# Changing a nanobody against a RelE/ParE family toxin

A lone tryptophan, set on a strand beside a helical surface of nonpolar and acidic side chains, marked the site on this target, a type II toxin-antitoxin system RelE/ParE family toxin from Planctomycetota. The binder was a nanobody of 116 residues. All structures and shifts in binding described here were computed, and none was measured.

Target sequence: MAQLRWSLQAAQDLEDICEFLARNSPQFACVFAQRAMTIIESIPDQPRLGSIVPEYNRPELRERLLYNYRIIYRLHGETVQIVTITHGARLLASDLLSEDG

Starting nanobody: QVQLQESGGGLVQAGGSLRLSCAASGNTSGIFMMGWYRQAPGKEREFVAGIIGSGTSYADSVKGRFTISRDNAKNTVYLQMNSLKPEDTAVYYCAARFPSEPQRYWGQGTQVTVSS

Here is the predicted structure of the unmutated complex.
């Protein structure tokens, strides 16, 4: 009964990335979206496959890579929450851990 | 290319329920996000709820009261709105996104009015 949830930030990140990519290459925006969803929809089946996010080093905070983007997700019981999708060179927001509290 | 048609709006007392529907027609293949936004008079349009693949997302103000769902066979997305409050009064818009396009497609909107 695992659920896939998207934080508001992650949903907006996906939209922003696709909007950005589509302005320059509509075809690549489609490829990106398809591959992102393939990875994300696979997470509930193998939730520990993603690497622990090194900035926080907490076993419940994981990442998968797609091109130069990090798909950051949190494991909590029956839920996989997509936390953010961010460019690999970007510093993570300090409040990622506070979304639980 | 894609047309979105909302229905189910109306007048309801506080504490009541409504179910909105959004039927998508035309070229619907490739839609990767569908959802609901709302706009109260004098305010910016704000996100309410969305479906992305098998996952859902909700604005904090509606969590626990609203439920989004989808019937893929009918290309229809639903918003079940329970425990309605006067602050939920707005025009509710259905939206859809294709990854190849930078803009969202919007429906015409349906009015929801919650009286005290």
């Amino acid at each position: 009964m695992a659920q896939l949830r998207w934080s508001l930030q992650a949903a907006q990140d996906l939209e922003d990335i696709c909007e950005f990519l589509a302005r320059n290459s509509p075809q690549f925006a489609c490829v990106f979206a398809q591959r992102a969803m393939t990875i994300i929809e696979s997470i509930p089946d193998q939730p520990r496959l993603g690497s622990i996010v090194p900035e926080y080093n907490r076993p419940e905070l994981r990442e998968r890579l797609l091109y130069n983007y990090r798909i950051i997700y949190r494991l909590h019981g029956e839920t996989v929450q997509i936390v953010t999708i961010t460019h690999g060179a970007r510093l993570l927001a300090s409040d990622l851990l506070s979304e639980d509290g | 290319q894609v047309q979105l048609q909302e229905s189910g709006g109306g007048l309801v007392q506080a504490g009541g329920s409504l179910r909105l529907s959004c039927a998508a027609s035309g070229n619907t293949s490739g839609i990767f996000m569908m959802g609901w936004y709302r706009q109260a008079p004098g305010k910016e349009r704000e996100f309410v709820a969305g479906i992305i693949g098998s996952g859902t997302s909700y604005a904090d103000s509606v969590k626990g009261r609203f439920t989004i769902s989808r019937d893929n066979a009918k290309n229809t997305v639903y918003l079940q709105m329970n425990s309605l409050k006067p602050e939920d009064t707005a025009v509710y818009y259905c939206a859809a996104r294709f990854p190849s396009e930078p803009q969202r497609y919007w429906g015409q909107g349906t009015q929801v009015t919650v009286s005290s």

In the starting model, the binder's CDR2 loop lay along the strand carrying target W6, while CDR1 and CDR3 faced the helices. Each mutant was made from, and compared with, the best design so far, called the baseline.

## I52→W

Binder I52, in CDR2, rested against target W6, A11 and M37. Bearing the I52→W substitution, the binder was predicted to bind less strongly, and the baseline stood.

The tryptophan kept those partners and hydrogen-bonded to target E15, but binder M33 lost its contact with E15. The large ring probably crowded a space better suited to isoleucine.

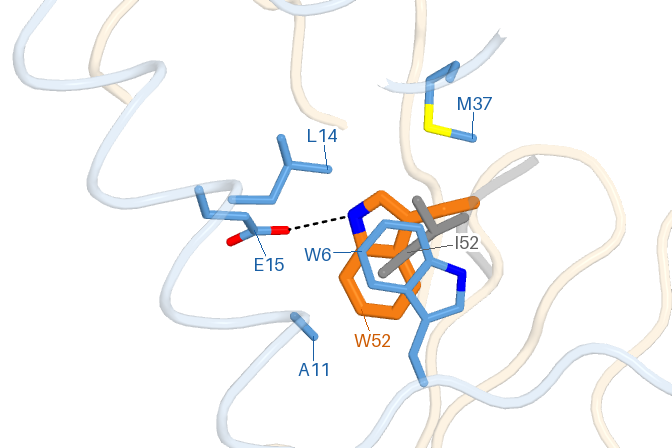
I52→W, with the old side chain in gray, the new one in orange, and target W6, A11, E15 and M37 in blue. Throughout, dashed lines are the polar contacts of just the one model drawn; the text follows the consensus of the predictions, so the two can differ.

## G55→R

Binder G55, in CDR2, only grazed target L4, W6 and E41. Once G55→R was introduced, the binder was expected to bind far more loosely, so the change was dropped.

The mutant could not be placed reliably on the target. Glycine takes little room and allows unusual backbone angles, and the loop may have needed either property.

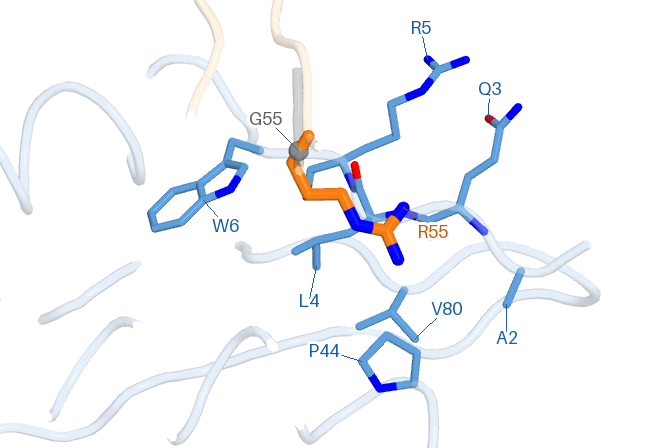
G55→R laid onto the earlier design's pose, near target L4, R5, W6 and P44.

## E101→D

Binder E101, in CDR3, brushed target A22. Under E101→D, the predicted affinity hardly moved, and the baseline was retained.

The shorter aspartate made no lasting contact, while binder P102 picked up target E19. Exchanging similar acids at the rim of the interface apparently mattered little.

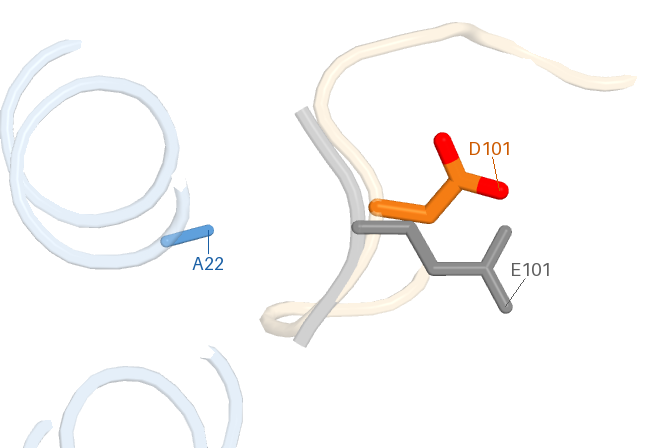
E101→D beside target A22.

## I52→T, S57→A and S100→P

In the binder's CDR2, I52 touched target W6, A11 and M37, and S57 lay against W6 and hydrogen-bonded to its backbone. In CDR3, S100 met target P26. Relative to the baseline, I52→T, S57→A and S100→P greatly weakened the modelled association and were set aside.

No dependable binding arrangement emerged. Threonine may have been too polar for its surroundings, or proline may have bent CDR3, but this mutant could not separate the causes.

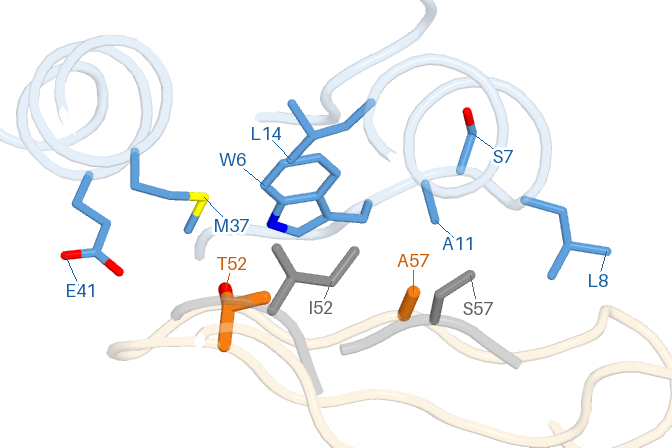
I52→T and S57→A with target W6, L8, A11 and M37.

## I52→A, T56→S and R104→G

Binder I52 sat against target W6, A11 and M37, its CDR2 neighbor T56 paired backbone to backbone with W6, and R104 in CDR3 formed a salt bridge with target E15. The computed verdict on I52→A, T56→S and R104→G was much poorer binding, and none was kept.

The complex had no trustworthy geometry. Removing nonpolar bulk and a positive charge together plausibly loosened both loops.

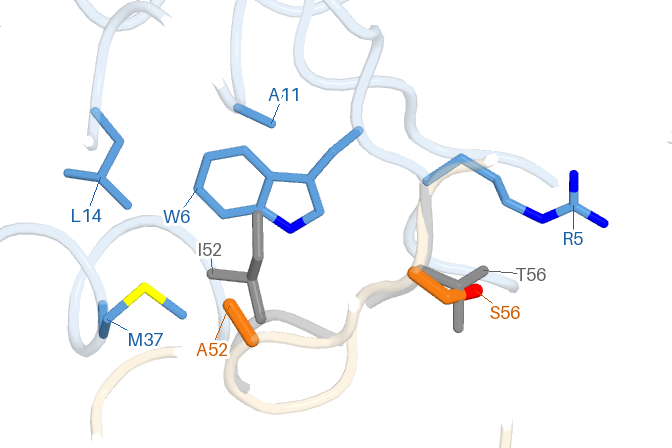
I52→A and T56→S laid onto the earlier design's pose, near target R5, W6, A11 and M37.

## P99→F

Binder P99, in CDR3, leaned on C30 and A33 of a target helix. Bearing P99→F, the binder was predicted to bind more strongly, and this mutant became the baseline.

The phenylalanine reached along the helix to A33, Q34 and M37, probably covering more nonpolar surface than proline could. Other contacts shifted too: binder F32 left target L14 and C18 for M37, binder S100 left target P26, and binder R104 gained a salt bridge with target E19.

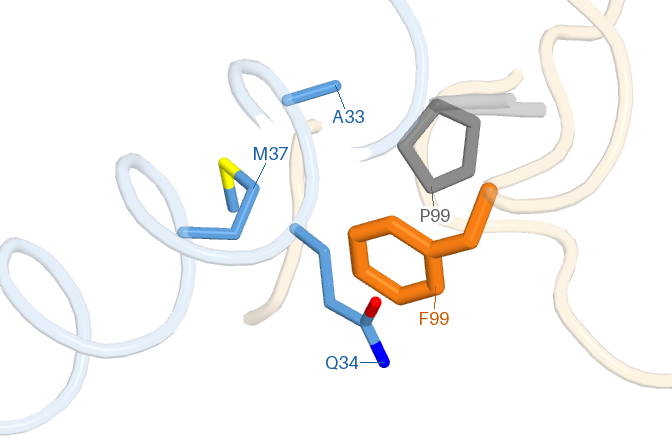
P99→F, with the old binder laid onto the new pose, against target A33, Q34 and M37.

## S29→A, I52→V and F99→P

Binder S29, in CDR1, had no stable partner, whereas I52 touched target W6, A11 and M37, and F99 covered target A33, Q34 and M37. Once S29→A, I52→V and F99→P were made, modelled binding was far looser, and the baseline held.

V52 made a backbone hydrogen bond to target W6 but no longer reached A11, and P99 returned to target C30 and A33. Binder F32 lost target A33, and binder R97 and R104 lost their salt bridges with target E19. Undoing the phenylalanine likely explained part of the decline.

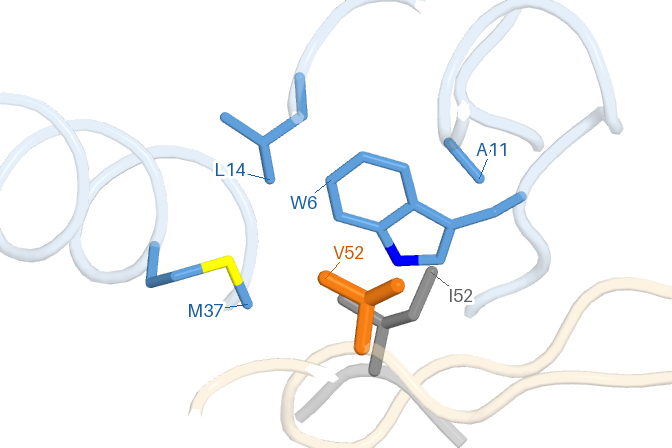
I52→V among target W6, A11, L14 and M37.

## M33→Q, S100→T and P102→Q

Binder M33, in CDR1, contacted target E15. In CDR3, S100 skimmed target C30, and P102 rested on target P26 and C30. Under M33→Q, S100→T and P102→Q, the computed affinity fell steeply, and the mutant was discarded.

Without a reliable placement, contacts could not explain the loss. Replacing nonpolar side chains with flexible, polar glutamines was one possible cause.

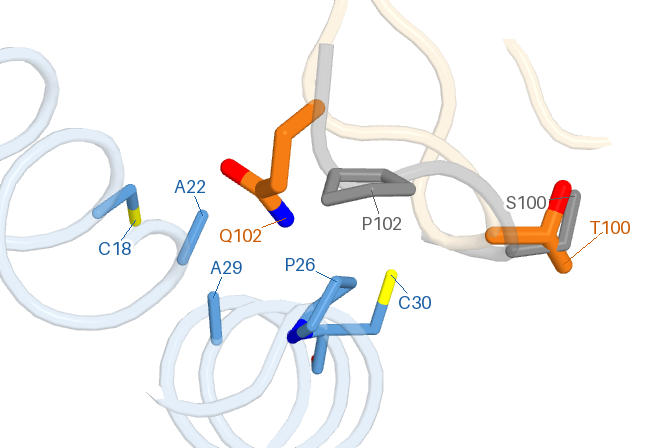
P102→Q and S100→T near target A22, P26 and C30.

## S57→A

Binder S57 lay against target W6 and hydrogen-bonded to its backbone. Relative to the baseline, S57→A strengthened the predicted association and was carried forward.

Alanine kept the contact with W6 and gave up the hydrogen bond, so the contacts alone did not explain the gain. Perhaps that bond had not repaid the cost of taking a hydroxyl out of water. The earlier loss with I52→T, S57→A and S100→P therefore probably involved the other changes.

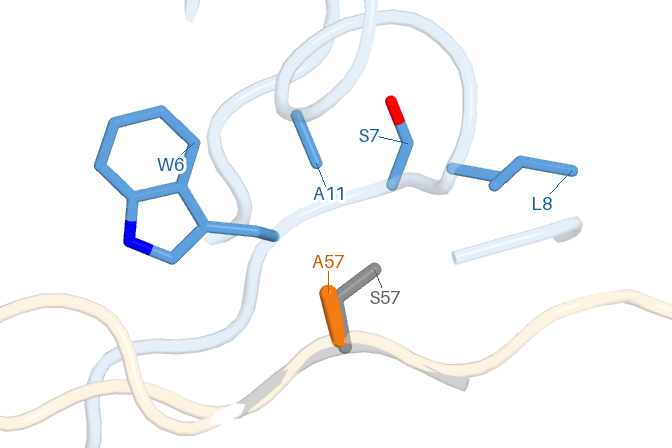
S57→A beside target W6, S7, L8 and A11.

## I52→H, A57→M and P102→F

Binder I52 contacted target W6, A11 and M37, binder A57 also met W6, and binder P102 sat on target P26 and C30. For I52→H, A57→M and P102→F, the predicted verdict was much worse binding, leaving the baseline unchanged.

M57 extended to target L8 and A11, F102 moved to target C18, A29 and A33, and binder T56 gained backbone pairing with target L4. However, H52 kept only W6, and binder F32 and M33 lost their helical partners. The larger side chains may have made their new contacts at the cost of displacing CDR1.

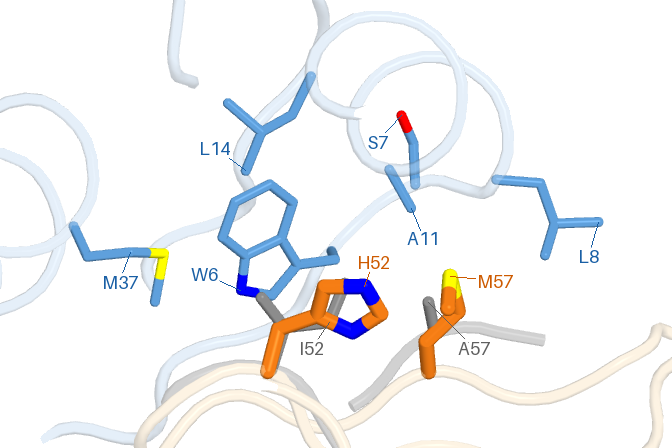
I52→H and A57→M with target W6, L8, A11 and M37.

## M33→L, M34→V and Q103→L

Binder M33 touched target E15, while M34 in CDR1 and Q103 in CDR3 had no persistent contact. Bearing M33→L, M34→V and Q103→L, the binder was expected to bind more strongly, and all three entered the baseline.

L33 still met E15, V34 stayed off the target, and L103 just reached target A22. Binder P102 also gained A22, while binder R97 lost its close packing with E15. These small shifts gave no clear explanation, and no single change could be credited.

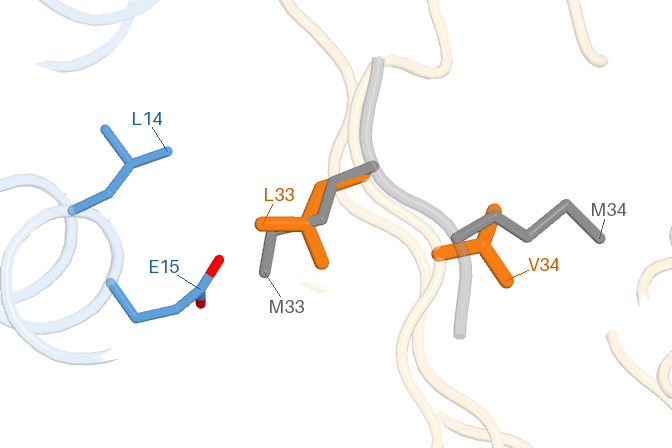
M33→L and M34→V near target L14 and E15.

## L33→A, G53→N and G55→L

Binder L33 lay against target E15. In CDR2, G53 lightly touched target M37 and E41, as G55 did target L4, W6 and E41. Once L33→A, G53→N and G55→L were in place, predicted binding was far looser, and the baseline stayed.

No credible docked structure was found. As with G55→R, a bulky side chain may have disrupted the CDR2 turn, although the other changes could have contributed.

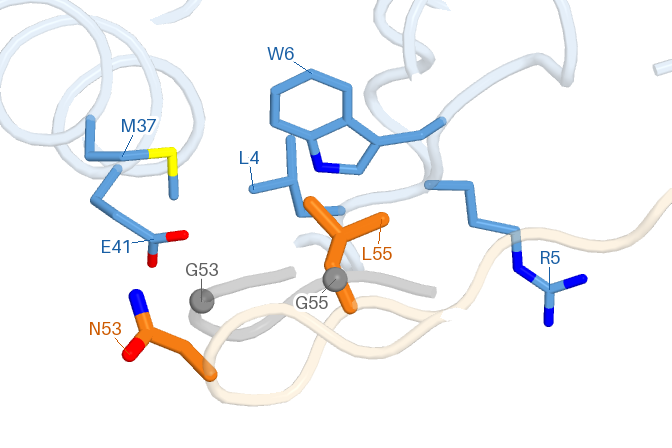
G55→L and G53→N laid onto the earlier design's pose, near target L4, W6, M37 and E41.

## S54→R

Binder S54, in CDR2, hydrogen-bonded to target E41 through both backbone and side chain. Under S54→R, the modelled affinity moved downward, so serine remained.

Arginine kept the backbone bond, spread over target M1, L4, E41 and P44, and hydrogen-bonded to the backbone of target A2. Yet no salt bridge replaced serine's side-chain bond to E41, and binder P102 lost target A22. A short, well-placed hydroxyl seemed more useful here than a long, flexible cation.

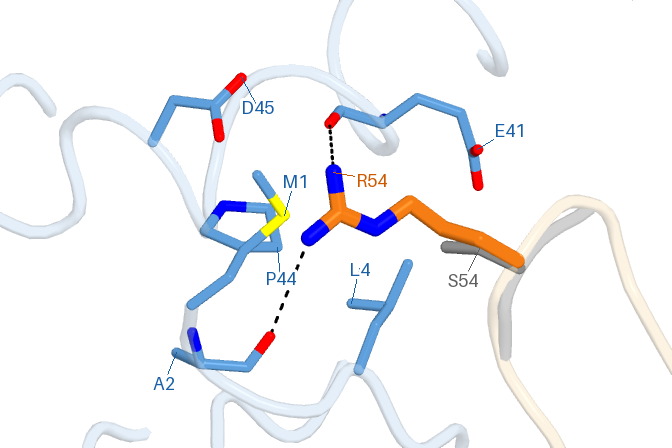
S54→R with target M1, A2, L4, E41 and P44.

## F32→D

Binder F32, in CDR1, pressed against target A33 and M37. Relative to the baseline, F32→D sharply weakened the computed association and was not kept.

Aspartate found no stable partner. In CDR3, F99 exchanged target Q34 for L14 and C18, R97 shifted its packing from target C18 to E15, and P102 lost target A22. A small, charged group was probably unable to cover this nonpolar patch, leaving the neighboring loop to rearrange.

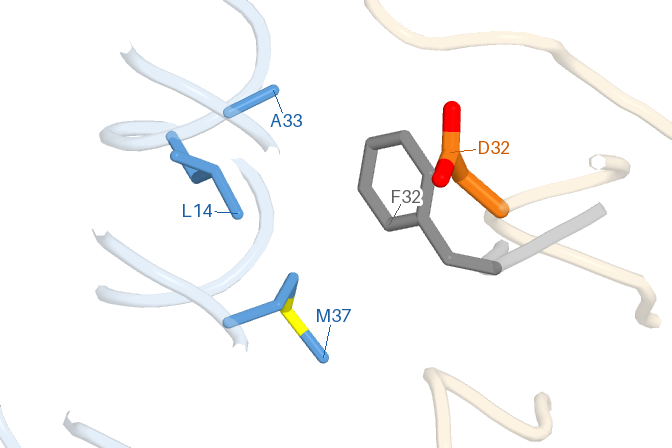
F32→D facing target L14, A33 and M37.

## G55→Y, F99→M and R104→E

Binder G55 grazed target L4, W6 and E41, binder F99 covered target A33, Q34 and M37, and binder R104 formed salt bridges with target E15 and E19. The computed verdict on G55→Y, F99→M and R104→E was greatly worsened binding, and the baseline was kept.

The binder's position became uncertain. Repulsion between E104 and the target's glutamates was a plausible cause, as were crowding at position 55 and loss of the ring at 99.

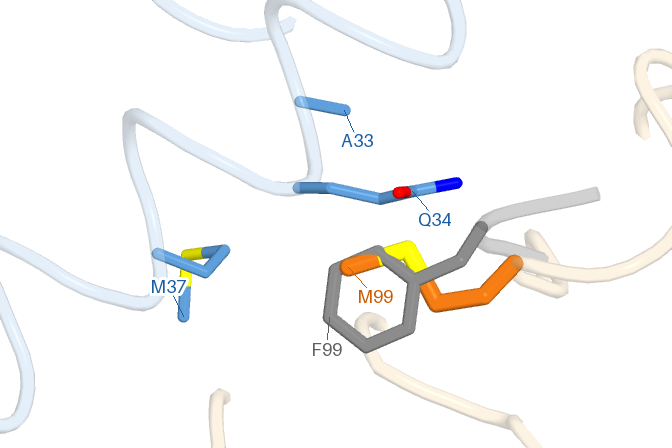
F99→M laid onto the earlier design's pose, against target A33, Q34 and M37.

## S54→M, A57→M and R97→N

Binder S54 hydrogen-bonded to target E41, and binder A57 touched target W6. In CDR3, R97 lay on target C18 and formed salt bridges with E15 and E19. Bearing S54→M, A57→M and R97→N, the binder was predicted to bind far less strongly, and the changes were dropped.

No convincing complex was obtained. The mutant had lost both a hydroxyl and a positive charge facing target glutamates, which may have mattered alongside the added bulk at 57.

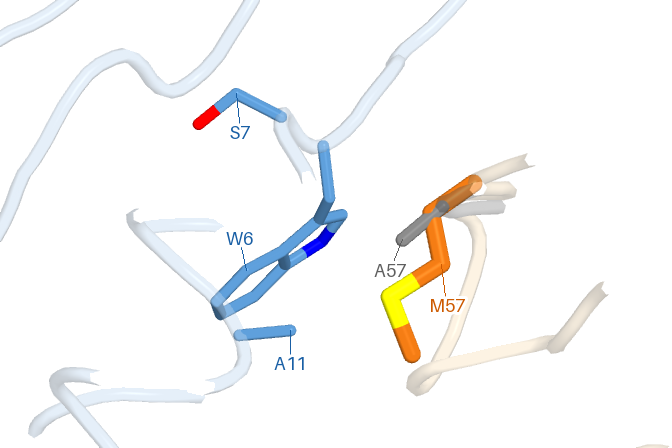
A57→M beside target W6, S7 and A11.

## The resulting design

The best design carried M33→L, M34→V, S57→A, P99→F and Q103→L. It was predicted to bind far better than the starting nanobody, with a confidently modelled interface.

Final nanobody: QVQLQESGGGLVQAGGSLRLSCAASGNTSGIFLVGWYRQAPGKEREFVAGIIGSGTAYADSVKGRFTISRDNAKNTVYLQMNSLKPEDTAVYYCAARFFSEPLRYWGQGTQVTVSS

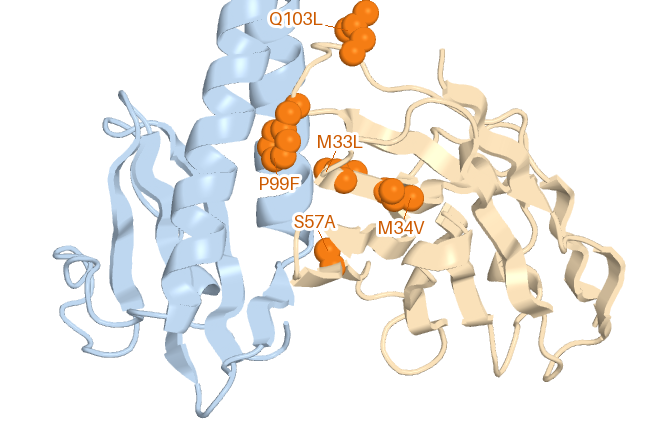
The whole final complex, with the target in pale blue, the binder in pale orange and the changed side chains as orange spheres.

## What the target wanted from a binder

Along the target strand, the predictions favored a compact CDR2. Binder T56 paired its backbone with target L4 and W6, I52 fitted against target W6, A11 and M37, a small nonpolar A57 lay beside W6, and S54 offered a hydroxyl to target E41. Nearby, framework F47 covered target L8.

On the helices, they favored aromatic rings at binder 32 and 99 over target A33 and M37, and positive charges at binder 97 and 104 facing target E15 and E19. Binder L33 against target E15, and P102 against target A22, P26 and C30, completed the interface. The arginines, L33 and P102 were changed only in combinations, so their individual importance was less certain.

The predictions argued against a bulky replacement for binder G55, tryptophan at 52, arginine at 54 and an acid at 32. More tentatively, they disfavored smaller or polar residues at 52 and the loss of either CDR3 arginine.